The target is a bacterial DUF5082 domain-containing protein.

Target sequence: MNYDERVRVLIELKVDLSGKLEMMENEEALLCRQKHDFASAWSNAKTEDAYRKLNEAVRKKIKETTEYAREIDEKITARIKRIEAAYKAEYQSNRSYTWRIAEIDPIKFKEKYNERLNQLSYLSCDGSVKTRLIKEFRQNNFLK

Starting minibinder sequence: SLEAFFEAVKGAVEEMVEDEETKKSIIEELRKNIKNPSVAALGAIWVRVIPLYKELKAYGDALEEPKDEDEEEGDKKLKAFLERQRALAAAQ

The predicted pose of the binder on its target:
Amino acid sequence: MNYDERVRVLIELKVDLSGKLEMMENEEALLCRQKHDFASAWSNAKTEDAYRKLNEAVRKKIKETTEYAREIDEKITARIKRIEAAYKAEYQSNRSYTWRIAEIDPIKFKEKYNERLNQLSYLSCDGSVKTRLIKEFRQNNFLK
Amino acid sequence: SLEAFFEAVKGAVEEMVEDEETKKSIIEELRKNIKNPSVAALGAIWVRVIPLYKELKAYGDALEEPKDEDEEEGDKKLKAFLERQRALAAAQ
């Protein structure tokens, strides 16, 4: 997969994660509302203590899960930033291949034009970077 | 049924609570009180939280796989993982 496709996959993962985080926040809200109404559910002090422990355990698990989801989101963001940095570095390293050909003779210009396209096609950089470099080269140079 | 719901809540408690005495006490009180709306509501939260936790863990595991492959290969596996998840959701 090229850099653009990888970033799209990572963004889609962030969207799915956000949806699941929202579902956990809804459960937390329900849990908070129930705390208000729990008193009539239990038959004695030991029973009430057990209910309170269960409520606290679920709340703790929700909090731990929410924190884990945010950690995952941060890791996805960091990976996207690494891909963007690699894209920029590869583009800058090869940017001179896009420059205007300084040739007046139409025959020699065509030879240099085709040679440059061949060089661009064989670059070892990512496919998304090549696509941009070739596009910019064609924008800077017109084949007659 | 109420019996099926109780068993689901019991299973969730058994996964979430490590202390054996606390676990047994909670399950016994759940059995006695599962018809109470407040207890049932708490049980329903337990039942819904566990699969959400497992889904998030699966996403985390898919993201952190494996160190001997490059990140591009990992992202291909993430794409396949997302496609499976969306296919399952569409089949509901």
């Amino acid at each position: 997969m090229n850099y653009d496709e990888r970033v799209r996959v990572l963004i889609e993962l962030k969207v799915d994660l956000s949806g699941k985080l929202e579902m956990m926040e809804n459960e937390e809200a329900l849990l908070c509302r129930q705390k208000h109404d729990f008193a009539s559910a239990w038959s004695n002090a030991k029973t009430e203590d057990a209910y309170r422990k269960l409520n606290e355990a679920v709340r703790k698990k929700i909090k731990e899960t929410t924190e884990y989801a945010r950690e995952i989101d941060e890791k996805i963001t960091a990976r996207i930033k690494r891909i963007e940095a690699a894209y920029k570095a590869e583009y800058q390293s090869n940017r001179s291949y896009t420059w205007r050909i300084a040739e007046i003779d139409p025959i020699k210009f065509k030879e240099k034009y085709n040679e440059r396209l061949n060089q661009l096609s064989y670059l070892s950089c990512d496919g998304s970077v090549k696509t941009r470099l070739i596009k910019e080269f064609r924008q800077n140079n017109f084949l007659k | 049924s109420l019996e099926a719901f109780f068993e689901a809540v019991k299973g969730a408690v058994e996964e979430m609570v490590e202390d054996e005495e606390t676990k047994k006490s909670i399950i016994e009180e759940l059995r006695k009180n599962i018809k109470n709306p407040s207890v049932a509501a708490l049980g329903a939260i337990w039942v819904r939280v566990i699969p959400l936790y497992k889904e998030l863990k699966a996403y985390g595991d898919a993201l952190e796989e494996p160190k001997d492959e490059d990140e591009e290969e990992g992202d291909k596996k993430l794409k396949a993982f997302l496609e499976r998840q969306r296919a399952l959701a569409a089949a509901q």

All structures and effects on binding described here are computed, not measured by experiment.

## Variant 1

Problem: The starting binder is the first baseline. Its Met16 rests against target Lys61, and its Lys76 against target Met1. Is M16L+K76E expected to keep, gain or lose binding?

Solution: It is likely to keep binding, and a tie leaves the baseline in place. Leu16 shifts to target Val58, while Glu76 still touches Met1 and adds a hydrogen bond to its backbone. Neither original side chain appears essential.

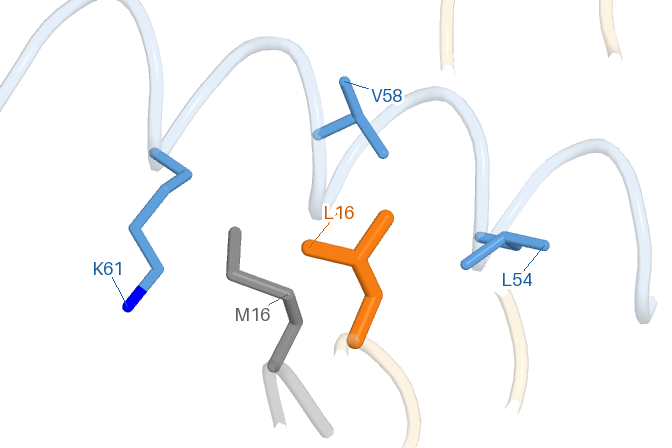
M16L, with the old side chain in gray, the new one in orange, and target Leu54, Val58 and Lys61 in blue. Dashes in these pictures mark polar contacts in a single prediction; the description keeps to bonds found in a majority of the models.

## Variant 2

Problem: On binder helix 4, Leu78 touches target Leu13, and Leu82 touches target Val9, Glu12 and Leu13. Would L78P+L82M hold the target more firmly?

Solution: No, the predicted hold is weaker, and the baseline stays. Neither new residue makes a lasting contact, and binder Glu71 loses its salt bridge to target Arg82. Proline may distort the helix and displace its hydrophobic face, although the two mutations' effects cannot be separated.

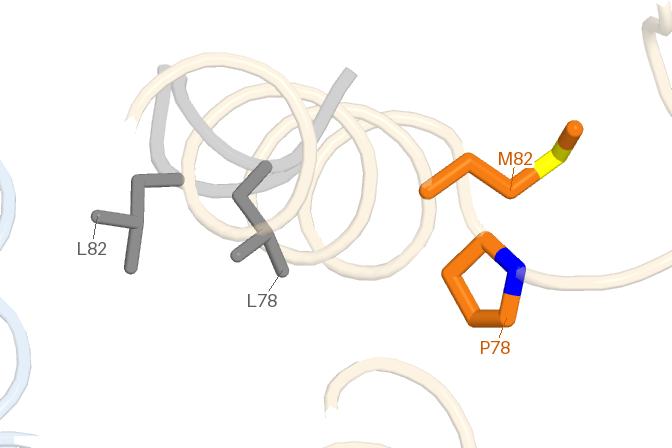
L78P+L82M, with the old binder laid onto the new pose.

## Variant 3

Problem: Trp46, on binder helix 3, covers target Leu54, Ala57 and Val58, while binder Leu78 meets target Leu13. Is W46R+L78W likely to harm binding?

Solution: Yes, it is predicted to be harmful and is set aside. Trp78 reaches target Leu10, Leu13 and Arg79, but Arg46 finds no stable partner. The likelier cause is the replacement of an aromatic ring by a charged group that poorly suits a nonpolar patch.

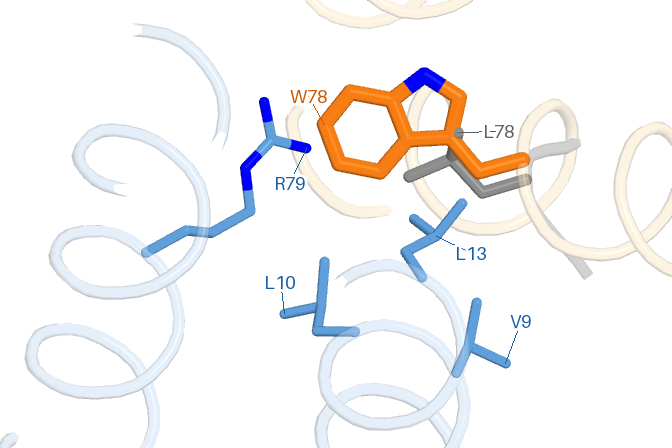
L78W with target Val9, Leu10, Leu13 and Arg79.

## Variant 4

Problem: Binder Leu42 lies against target Tyr51 and Leu54, and binder Arg86 forms salt bridges with target Glu12 and Asp16. What consequence does L42T+R86N have for binding?

Solution: Essentially none is predicted, so the baseline stands. Thr42 only grazes target Leu31, Gln34, Phe38 and Asn55, and Asn86 has no consistent contact. The lost interactions would suggest a penalty, so the contacts do not explain the tie.

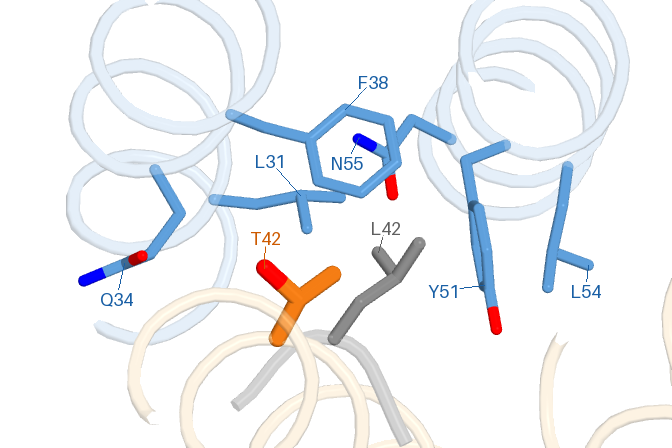
L42T with target Leu31, Gln34, Phe38, Tyr51, Leu54 and Asn55.

## Variant 5

Problem: Ile26, on binder helix 2, touches target Leu54, part of the patch beneath binder Trp46. Does I26N+W46F lose affinity?

Solution: No, predicted affinity is preserved, and the baseline is unchanged. Asn26 loses hold of the target, but Phe46 retains the contacts with Leu54, Ala57 and Val58. A smaller aromatic ring seems sufficient to cover this hydrophobic surface.

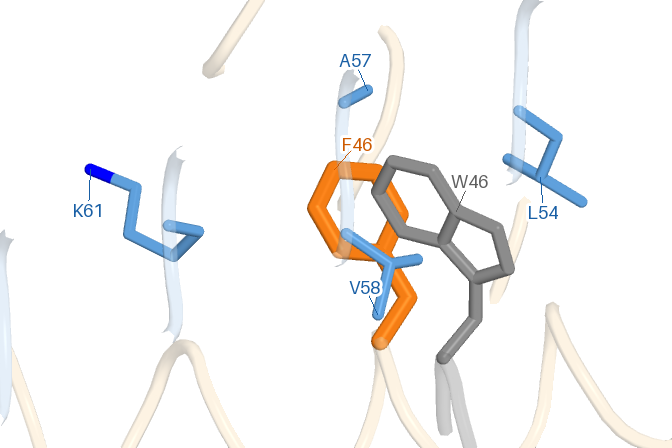
W46F with target Leu54, Ala57, Val58 and Lys61.

## Variant 6

Problem: Binder Arg48 forms a salt bridge with target Glu27, and binder Leu82 sits among target Val9, Glu12 and Leu13. What does R48L+L82F do to affinity?

Solution: It lowers predicted affinity and is not kept. Leu48 only brushes Glu27 and cannot pair with its charge. Phe82 leaves Val9 and Leu13 and lies against the target's acidic Glu12 and Asp16. Either the lost bridge or the ring's poor match to these polar neighbors could be responsible.

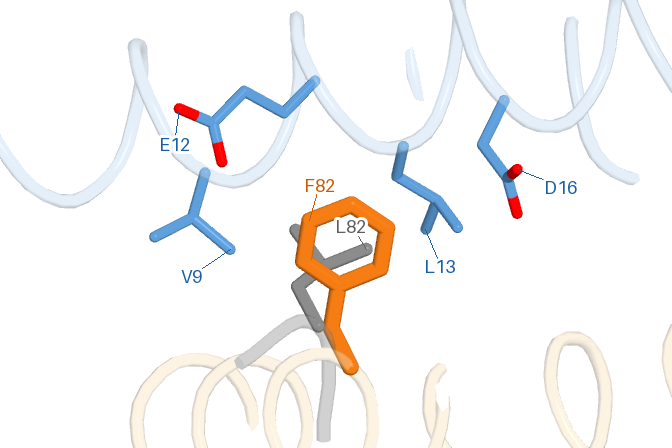
L82F with target Val9, Glu12, Leu13 and Asp16.

## Variant 7

Problem: Binder Trp46 covers target Leu54, Ala57 and Val58, and binder Arg86 pairs with target Glu12 and Asp16. Should W46F+R86Y keep, gain or lose binding?

Solution: It is expected to keep binding without displacing the baseline. Phe46 again covers the same three residues, while Tyr86 just skims Glu12. The salt bridges of Arg86 look dispensable, perhaps because water competes well for these charges.

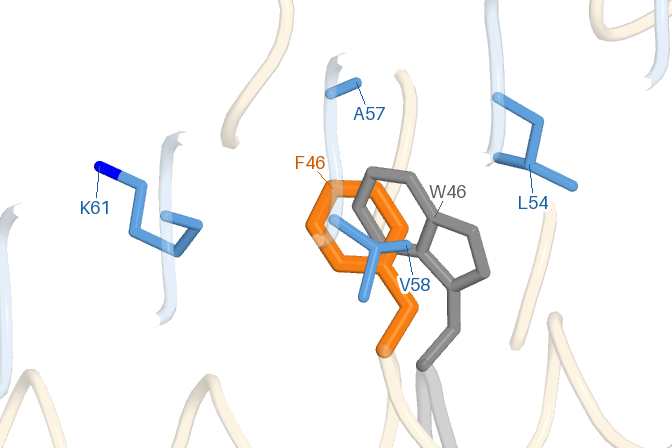
W46F beside target Leu54, Ala57, Val58 and Lys61.

## Variant 8

Problem: Binder Ser38 makes a backbone hydrogen bond to target Gln34, and binder Leu52 contacts target Met23 and Met24. Would S38T+L52R give a firmer hold?

Solution: No, the modelled hold is about as firm as before, and the baseline remains. Thr38 moves to target Asp37 and Ala41. Arg52 still contacts both methionines, probably because the hydrocarbon part of its side chain can stand in for leucine.

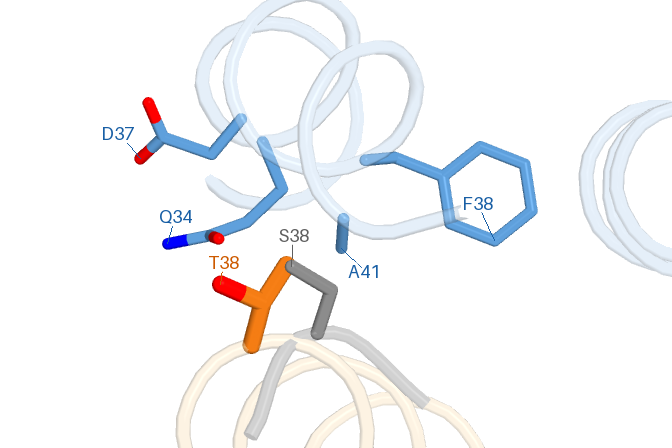
S38T with target Gln34, Asp37, Phe38 and Ala41.

## Variant 9

Problem: Binder Leu56 fits between target Lys20, Thr65 and Ala69, and binder Lys76 touches target Met1. Is L56F+K76Y likely to be harmful?

Solution: No, it is predicted to be neutral, so the baseline stays. Phe56 adds target Leu17 and Leu21 to the old contacts, and Tyr76 hydrogen-bonds to the Met1 backbone. The site around position 56 apparently accepts a larger hydrophobic residue, though the extra contact brings no clear gain.

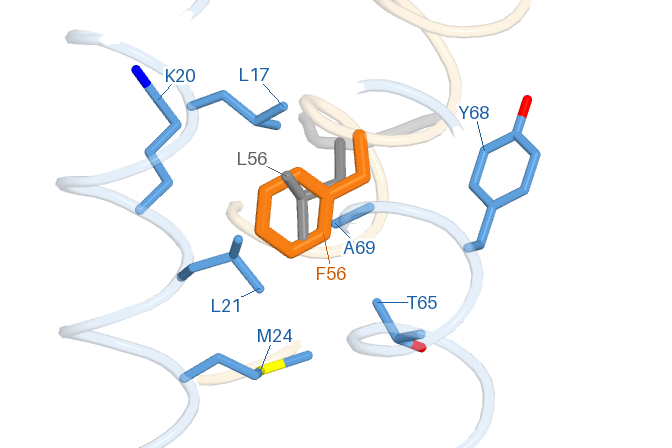
L56F with target Leu17, Lys20, Leu21, Thr65 and Ala69 among its neighbors.

## Variant 10

Problem: Binder Arg48 pairs with target Glu27, and binder Tyr53 rests on target Lys61 and Thr65. How does R48Y+Y53Q affect binding?

Solution: Computed binding is about the same, and neither mutation is kept. Tyr48 lies against Glu27 without a salt bridge, and Gln53 retains both of tyrosine's partners. The bridge thus seems optional, which casts more suspicion on L82F in variant 6 without isolating it.

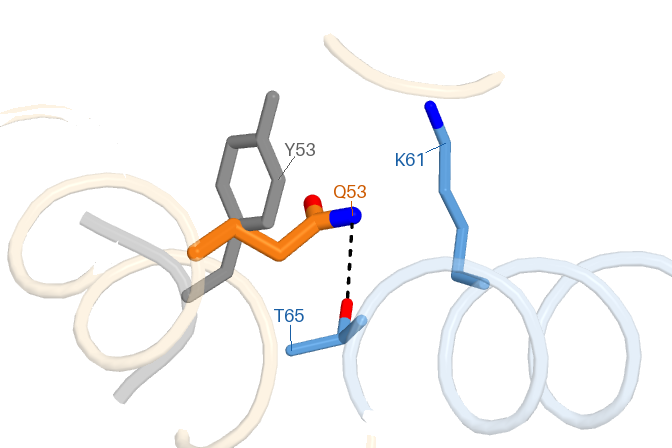
Y53Q with target Lys61 and Thr65.

## Variant 11

Problem: Asn33, on binder helix 2, touches target Trp42, while Leu56, on helix 3, meets target Lys20, Thr65 and Ala69. Does N33H+L56I lose affinity?

Solution: No, it gains predicted affinity and becomes the baseline. His33 settles against target Ala50. Ile56 keeps leucine's partners and adds target Leu17 and Tyr68, and binder Tyr59 also reaches Leu17. Isoleucine's branching may fit better between the target helices, but the histidine could equally contribute.

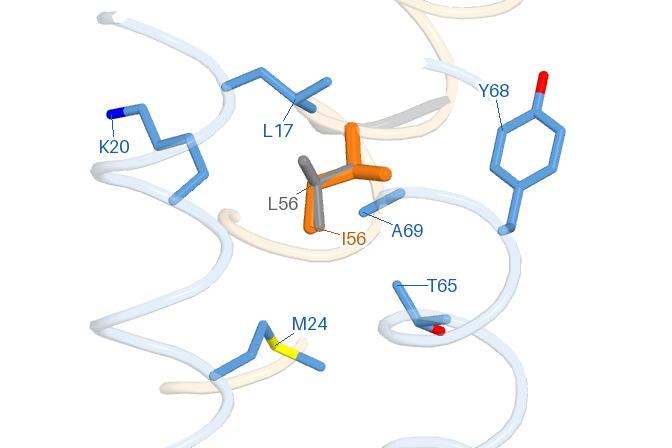
L56I with target Leu17, Lys20, Met24, Thr65, Tyr68 and Ala69.

## Variant 12

Problem: In the new baseline, binder Met16 touches target Lys61 and makes a backbone hydrogen bond to it, while binder Lys76 meets target Met1. Is M16I+K76E expected to keep, gain or lose binding?

Solution: It is likely to keep binding, leaving the baseline as it is. Ile16 still touches Lys61 without the hydrogen bond, and Glu76 bonds to the Met1 backbone. Position 76 appears indifferent to charge, since lysine, glutamate and tyrosine all reach Met1.

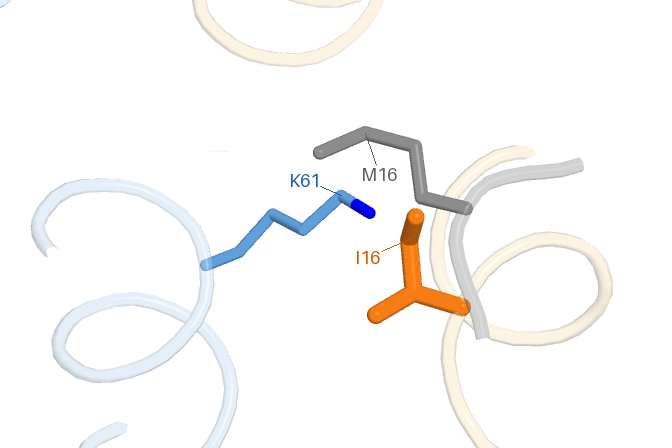
M16I with target Lys61.

## Variant 13

Problem: Binder Ser38 now contacts target Phe38 and Tyr51 besides bonding to target Gln34, which binder Ala41 grazes. Would S38E+A41Q hold on more firmly?

Solution: No, the predicted hold is similar, and the baseline stands. Glu38 keeps the backbone hydrogen bond but loses the aromatic contacts, and Gln41 still only grazes Gln34. The longer polar side chains seem to find nothing new to pair with.

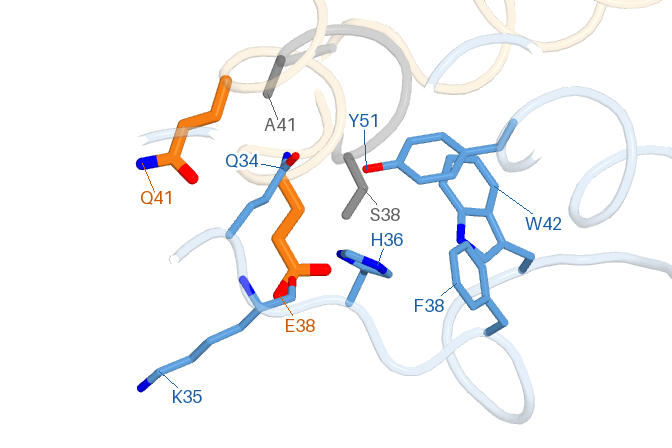
S38E+A41Q with target Gln34, Lys35, His36, Phe38, Trp42 and Tyr51.

## Variant 14

Problem: Binder Ser38 meets target Gln34, Phe38 and Tyr51, whereas Pro66, at the end of binder helix 3, has no lasting target contact. Is S38A+P66V likely to harm binding?

Solution: No, it is predicted to be beneficial, and both mutations join the baseline. Ala38 gives up the Gln34 bond and nestles among target Phe38, Trp42 and Tyr51. Val66 lightly touches target Arg79, to which binder Glu71 gains a backbone hydrogen bond. A methyl group may suit the aromatic cluster, and removing proline may let the nearby backbone adjust, but neither effect is tested alone.

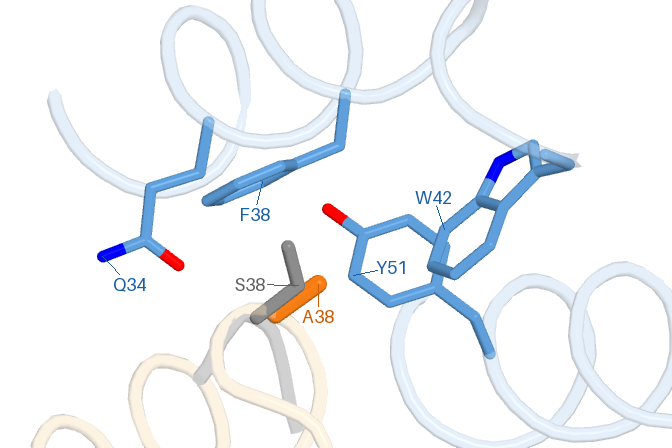
S38A with target Gln34, Phe38, Trp42 and Tyr51.

## Variant 15

Problem: Binder Leu78 now lies against target Arg79, and binder Leu82 against target Val9, Glu12 and Leu13. What consequence does L78Q+L82R have for binding?

Solution: Predicted binding becomes weaker, so the leucines stay. Neither polar replacement holds a contact, and binder Glu71 loses its interactions with Arg79. As in variant 2, changing both leucines seems to loosen helix 4, this time without a proline to blame.

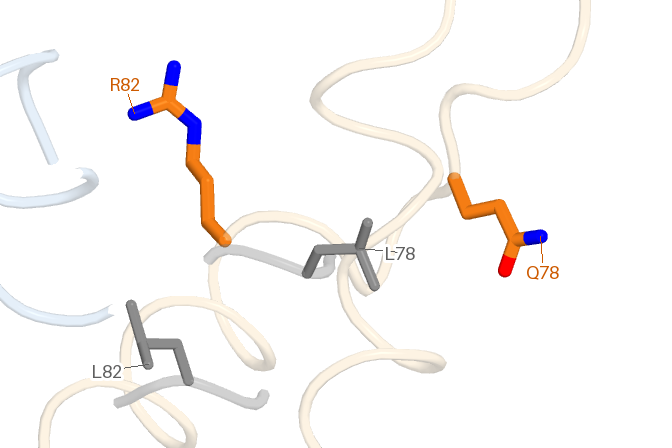
L78Q+L82R, with the old binder superimposed on the new pose.

## Variant 16

Problem: Binder Glu55 forms a salt bridge with target Lys20, and binder Leu63 contacts target Ile72, Lys75 and Ile76. What does E55D+L63T do to affinity?

Solution: It leaves computed affinity about unchanged, and the baseline is retained. Asp55 preserves the salt bridge despite its shorter reach, while Thr63 keeps only Ile72. Both positions appear to tolerate a smaller side chain.

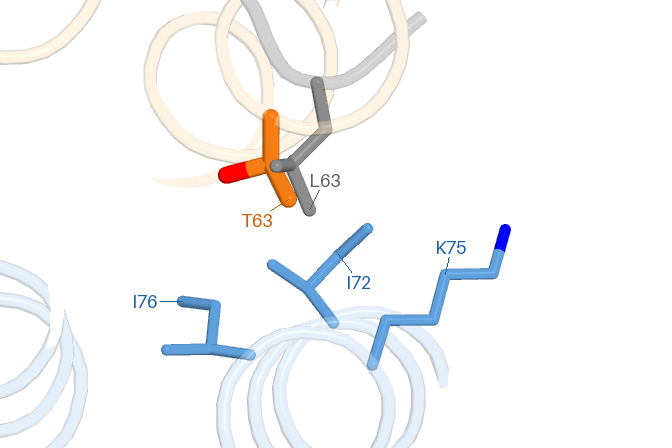
L63T with target Ile72, Lys75 and Ile76.

## What the predictions favor

The best design carries N33H+S38A+L56I+P66V. Its predicted binding is far better than that of the start, and its interface is modelled with confidence.

Final sequence: SLEAFFEAVKGAVEEMVEDEETKKSIIEELRKHIKNPAVAALGAIWVRVIPLYKEIKAYGDALEEVKDEDEEEGDKKLKAFLERQRALAAAQ

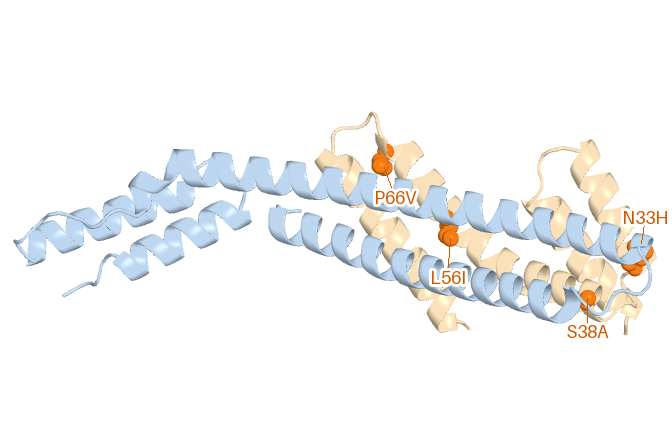
The final complex, with the target in pale blue, the binder in pale orange and the side chains that differ from the start as orange spheres.

The predictions favor a largely hydrophobic face along binder helix 3. Position 46 suits an aromatic ring, tryptophan or phenylalanine, over target Ala57 and Val58. The best design also places a small Ala38 against the target's aromatic cluster and a branched Ile56 between target Lys20, Thr65 and Ala69. These two share their credit with binder Val66 and His33, respectively.

On helix 4, the predictions favor leucine at 78 and 82, facing target Val9, Leu13 and Arg79. Every variant that changes either has weaker predicted binding, though each carries two mutations. Nearby, binder Glu71 and Asp75 complement the target's Arg6, Arg79 and Arg82, but their importance is untested.

Binder positions 16, 76 and 86 accept several side chains, and the salt bridges from 48 and 86 appear optional. The changes to avoid, on this evidence, are arginine at 46 and proline, polar or bulky aromatic replacements for the leucines at 78 and 82.